The target is a DUF1877 family protein from Catenulispora sp., or possibly one domain of it.

Target sequence: MSIEFTLWSVPATAYQAAVNSGRLSGEHTAECRRIAEDWDLLTRVLAAGDPAAPAASAITGGHILENDELDHGGTRIFSPYEVALLAAALDAVDEAEFDRRYQNADFSGAYRPGSDDNEDEDQPAPPPDQAELLKAFSHLQTSYNEAAMRGDAVAVWLS

Starting minibinder: QEKKDKEKKKDKEKSIMKIARRIFKGFNKIIEEIMEDIKELAKEDPDEDDKEFFREAIRFLLRLQQDLIKAFIKFMKFMRKIEKKQRQ

All structures and binding effects here come from computation rather than measurement.

Q: Binder Lys25, in helix 1, hydrogen-bonds to the backbone of target Glu66 and Asp68 and rests on Leu70. Characterise the predicted binding outcome of K25V.

A: Impaired binding, with no reliable pose. Valine's side chain cannot donate hydrogen bonds, so an anchor to this loop is probably lost.

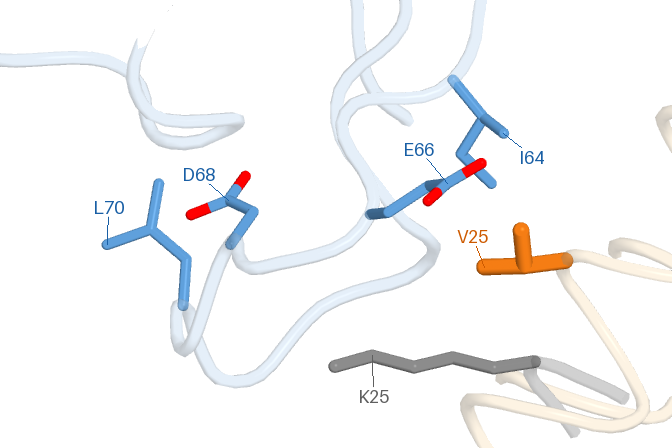
K25V beside target Ile64, Glu66, Asp68 and Leu70, with the old side chain gray, the new one orange and target residues blue. Dashes in these pictures mark polar contacts in a single prediction; the text follows the consensus of the predictions, so the two can differ.

Q: Binder Arg21 lies against target Leu70 and hydrogen-bonds to its backbone. Is R21P worth pursuing for binding?

A: No, it is predicted to bind far worse, and its placement is uncertain. Proline cannot supply that bond and may distort helix 1.

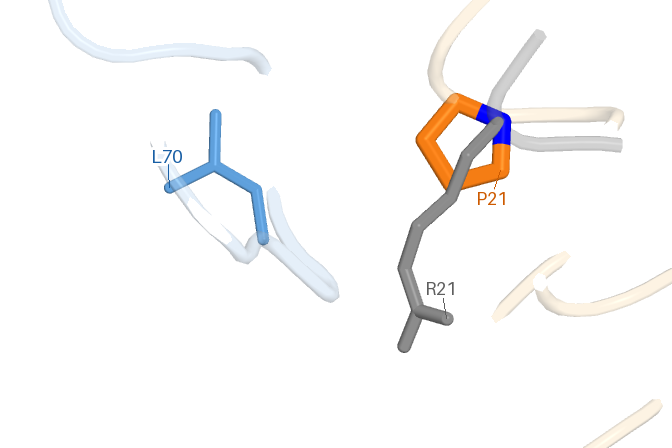
R21P beside target Leu70.

Q: Besides Lys25's loop contacts, binder Arg63 pairs with target Asp40, Ile73 touches Ile3, Gly73, Leu158 and Ser159, and Met76 meets Asp71 and His72. State whether K25V/R63Q/I73G/M76L is computed to be favourable or unfavourable.

A: Unfavourable, and no convincing pose emerges. K25V was harmful alone, so the other substitutions cannot be judged.

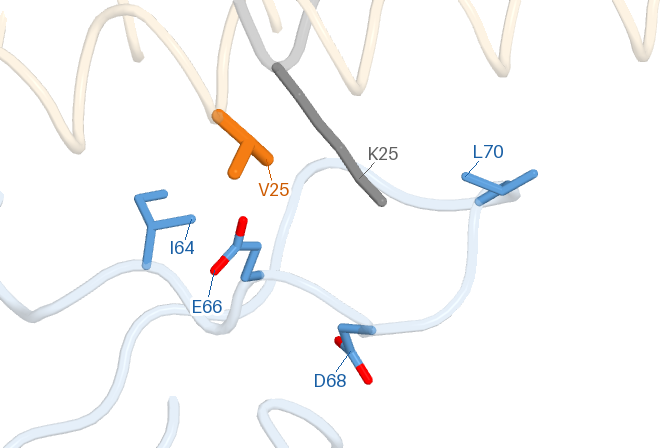
K25V with target Ile64, Glu66, Asp68 and Leu70.

Q: Binder Asn28 touches target Ile64 and hydrogen-bonds to Arg76, while binder Lys70, in helix 2, rests on target Ile3 and Trp39. Say what N28M/K70R does to the modelled interaction.

A: It tightens it greatly, and this mutant becomes the incumbent, the design to beat. The binder shifts, and its Met28, Lys25 and Lys29 all meet target Ile64. Binder Arg70 forms a salt bridge with target Asp40, despite the nearby positive Arg44, and binder Glu32 gains a hydrogen bond to target His63. Nonpolar packing and charge pairing may both help, but neither substitution is tested alone.

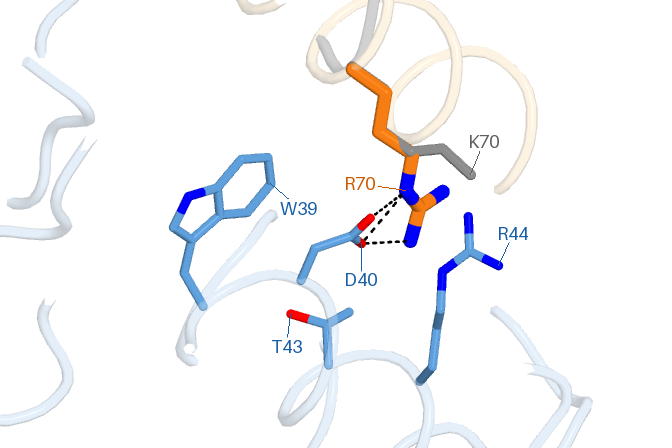
K70R near target Trp39, Asp40, Thr43 and Arg44, with the old binder laid onto the new pose.

Q: Binder Arg59 forms a salt bridge with target Asp50 and touches Pro51. Statement: R59Y would impair predicted recognition. True?

A: True, and severely. Tyr59 still reaches target Pro51, but the salt bridge disappears and the binder moves, losing contacts with Thr60. The positive charge probably helps position helix 2.

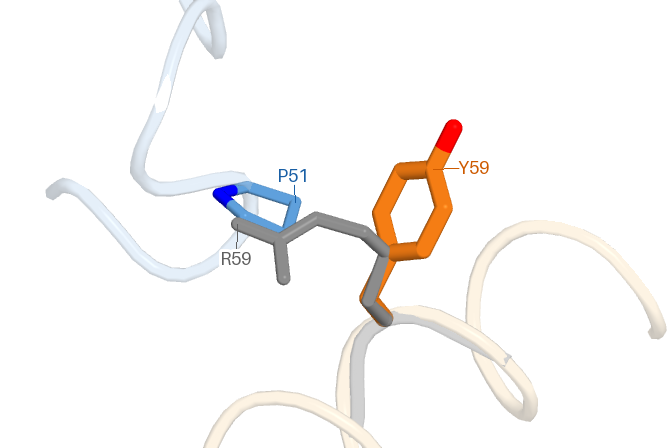
R59Y beside target Pro51, with the old binder laid onto the new pose.

Q: Binder Lys29 lies against target Ile64 and Glu66. Binder Lys77 touches target Met1 and Tyr111 and hydrogen-bonds to Ser115 and the Met1 backbone. Characterise the predicted outcome of K29L/K77R.

A: Greatly impaired binding. Leu29 finds no lasting partner, while Arg77 contacts target Met1 and Ser2 but leaves Tyr111. The pose changes and helix 1 loses hydrogen bonds. Either substitution could be responsible.

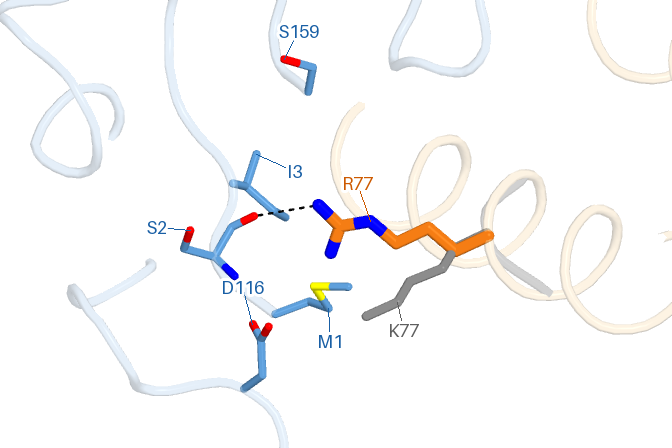
K77R near target Met1, Ser2, Ile3, Asp116 and Ser159, with the old binder laid onto the new pose.

Q: Binder Glu32 hydrogen-bonds to target His63, and binder Ile73 sits against target Ile3, Trp39 and Leu158. Is E32Y/I73M worth pursuing?

A: Not for binding, which is predicted to stay about the same, so the incumbent remains. Tyr32 rests on target Gly62 and His63 and hydrogen-bonds to Glu82. Met73 keeps target Ile3 and Leu158 but trades Trp39 for Gly73. The exchanges may roughly balance.

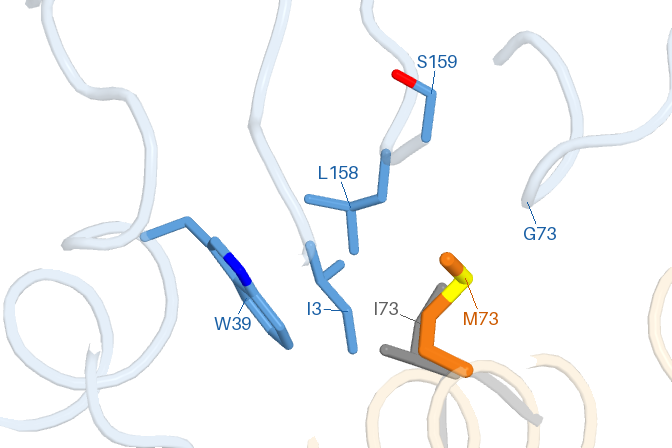
I73M among target Ile3, Trp39, Gly73, Leu158 and Ser159.

Q: Binder Phe24 grazes target Ile64 and Gly73, and binder Lys25 still grips the Glu66 and Asp68 backbone. Binder Arg80 only brushes the target around Met1 and Asp71, and Lys85 has no regular partner. Is F24Y/K25V/R80K/K85R computed to be favourable or unfavourable?

A: Unfavourable. Tyr24 skims target Gly73, Lys80 meets Met1, and Arg85 stays free. Val25 lies on target Ile64 and Glu66 without the backbone hydrogen bonds, making it the likeliest cause given its earlier effect alone.

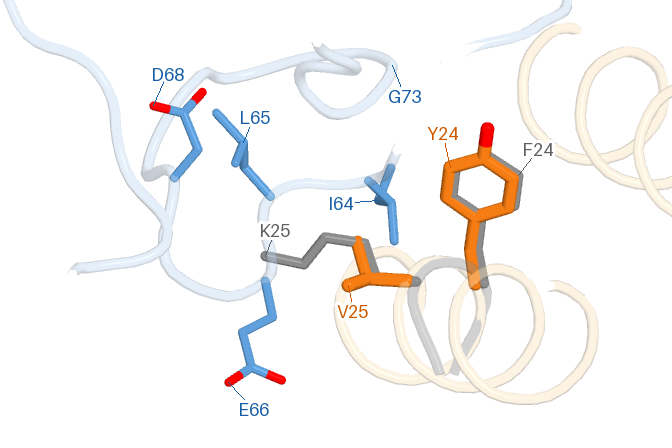
K25V and F24Y near target Ile64, Leu65, Glu66, Asp68 and Gly73.

Q: Binder Glu32 bonds to target His63, Arg63 touches target Pro51, Arg70 pairs with target Asp40, and Lys81 grazes target Asp116 and Asp117. What does E32K/R63K/R70E/K81R do to the modelled interaction?

A: It loosens it greatly, leaving no dependable pose. Glu70 would put a negative charge beside target Asp40, a plausible penalty, though the charge reversal at binder position 32 may also matter.

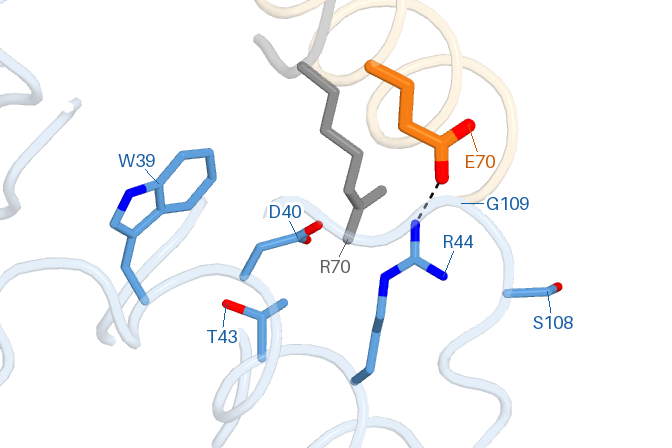
R70E near target Trp39, Asp40, Thr43, Arg44, Ser108 and Gly109.

Q: Binder Glu32 contacts target His63, and binder Met76 lies against target Ile3, His72 and Gly73. Statement: E32Q/M76T would impair predicted recognition. True?

A: True, by a wide margin. In a shifted pose, Gln32 bonds to the target's Gly62 backbone and touches Ile64, while Thr76 meets only Asp71. Threonine may be too short to replace methionine's packing, but its effect is not isolated.

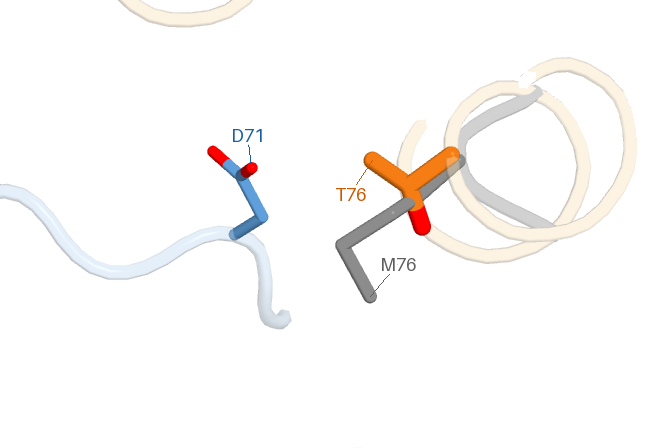
M76T beside target Asp71, with the old binder laid onto the new pose.

Q: In the binder, Arg21 bonds to the target's Leu70 backbone, Lys29 touches target Ile64 and Glu66, Glu32 bonds to target His63, and Arg80 makes only glancing contacts. Characterise the predicted outcome of R21I/K29R/E32K/R80Q.

A: Greatly impaired binding, without a trustworthy pose. Isoleucine, like proline, cannot replace Arg21's hydrogen bond, and E32K also appeared in another poor mutant. Both are suspects.

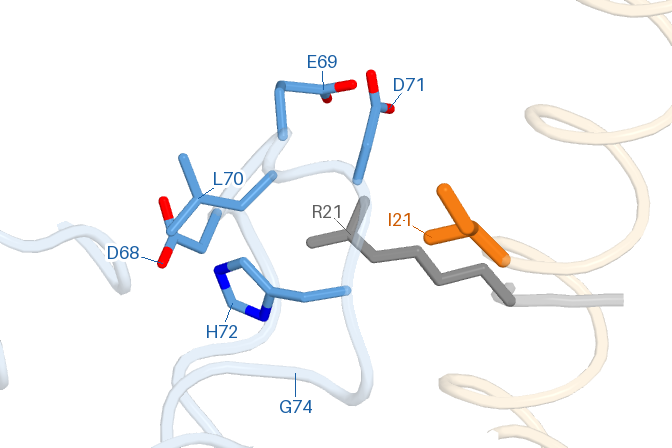
R21I near target Asp68, Glu69, Leu70, Asp71, His72 and Gly74.

Q: Binder Lys77 contacts target Met1, Tyr111 and Ser115. Is K77H worth pursuing?

A: Yes, it is predicted to bind better and becomes the incumbent. His77 rests on target Tyr111 and hydrogen-bonds to it and to Asp116. Binder Lys74 also gains contacts with target Gly109 and Tyr111. A compact ring able to both pack and hydrogen-bond seems to suit this loop.

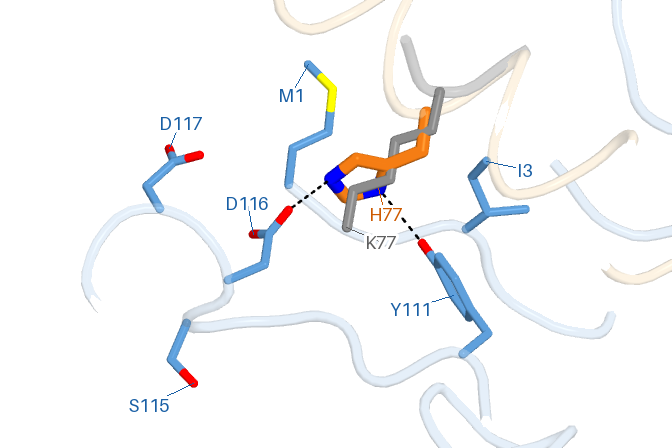
K77H among target Met1, Ile3, Tyr111, Ser115, Asp116 and Asp117.

Q: Binder Lys12 has no regular partner, and Phe24 skims target Gly73. Binder Ile69 touches target Trp39, Thr60 and Arg76, and binder Ile73 meets target Ile3, Trp39, Tyr111 and Leu158. State whether K12N/F24Y/I69V/I73G is computed to be favourable or unfavourable.

A: Favourable, and all four substitutions enter the incumbent. Asn12 stays free, Tyr24 and the new glycine barely reach the target, and Val69 keeps only target Thr60. Binder Gln65 and Gln66 gain contacts with target Thr60 and Thr43, respectively. Smaller side chains might let helix 2 settle differently, but the contacts do not clearly explain the gain.

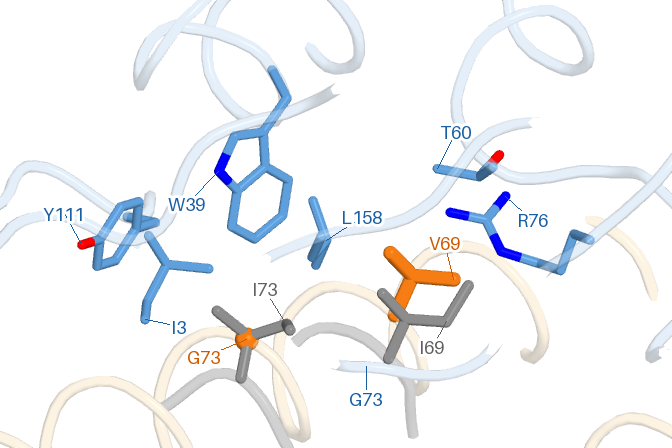
I73G and I69V among target Ile3, Trp39, Thr60, Gly73, Arg76, Tyr111 and Leu158.

Q: Binder Leu62 rests on target Ala52. Say what L62D does to the modelled interaction.

A: It loosens it greatly. Asp62 only grazes target Ser57, and binder Arg59 and Arg63 lose their contacts with target Ala52 and Pro51, respectively. A short, charged side chain is probably ill suited to this nonpolar patch.

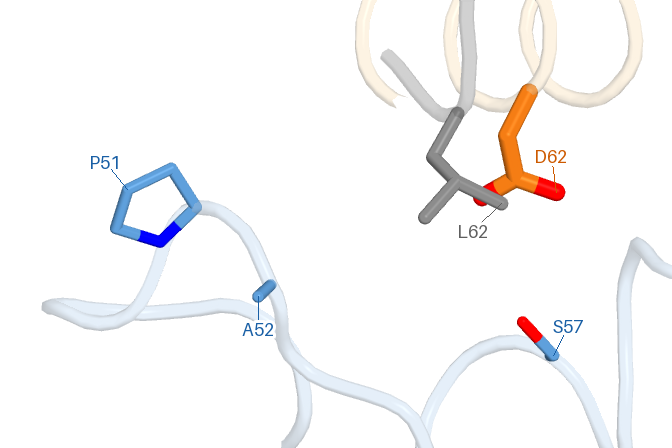
L62D near target Pro51, Ala52 and Ser57.

Q: Binder Phe60 makes no lasting target contact, while binder Arg80 touches target Met1 and Ile3 and bonds to the Ser2 backbone. Statement: F60I/R80K would impair predicted recognition. True?

A: Not true; recognition stays about level, and the incumbent is kept. Ile60 also lacks a partner, and Lys80 retains the packing without the hydrogen bond, suggesting that bond is dispensable.

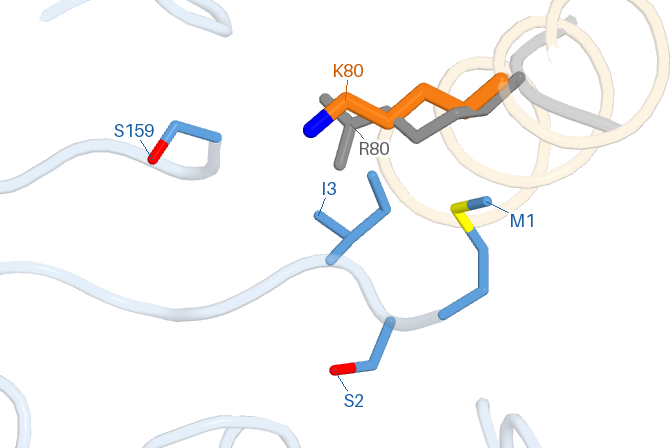
R80K beside target Met1, Ser2, Ile3 and Ser159.

The best design overall carries K12N/F24Y/N28M/I69V/K70R/I73G/K77H. It has a confidently modelled interface and is predicted to bind far better than the starting design.

Final sequence: QEKKDKEKKKDNEKSIMKIARRIYKGFMKIIEEIMEDIKELAKEDPDEDDKEFFREAIRFLLRLQQDLVRAFGKFMHFMRKIEKKQRQ

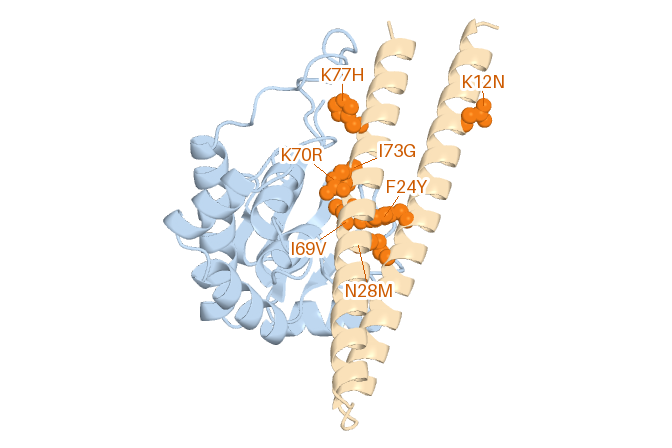
The final complex, with the target pale blue, the binder pale orange and side chains that differ from the start as orange spheres.

On binder helix 1, the predictions favour long hydrogen-bond donors, Arg21 and Lys25, against the target's loop backbone from Glu66 to His72. On helix 2, they favour positive Arg59 opposite target Asp50, nonpolar Leu62 on target Ala52, and His77 against target Tyr111.

Evidence from combined substitutions is less certain. It supports binder Met28 on target Ile64, Arg70 opposite target Asp40, and Met76 against target Ile3 and His72. Small residues are accommodated at binder positions 69 and 73, and lysine appears acceptable at 80.

The predictions argue against proline at binder position 21, valine at 25, tyrosine at 59 and aspartate at 62. More tentatively, they discourage charge reversals at 32 and 70 and threonine at 76.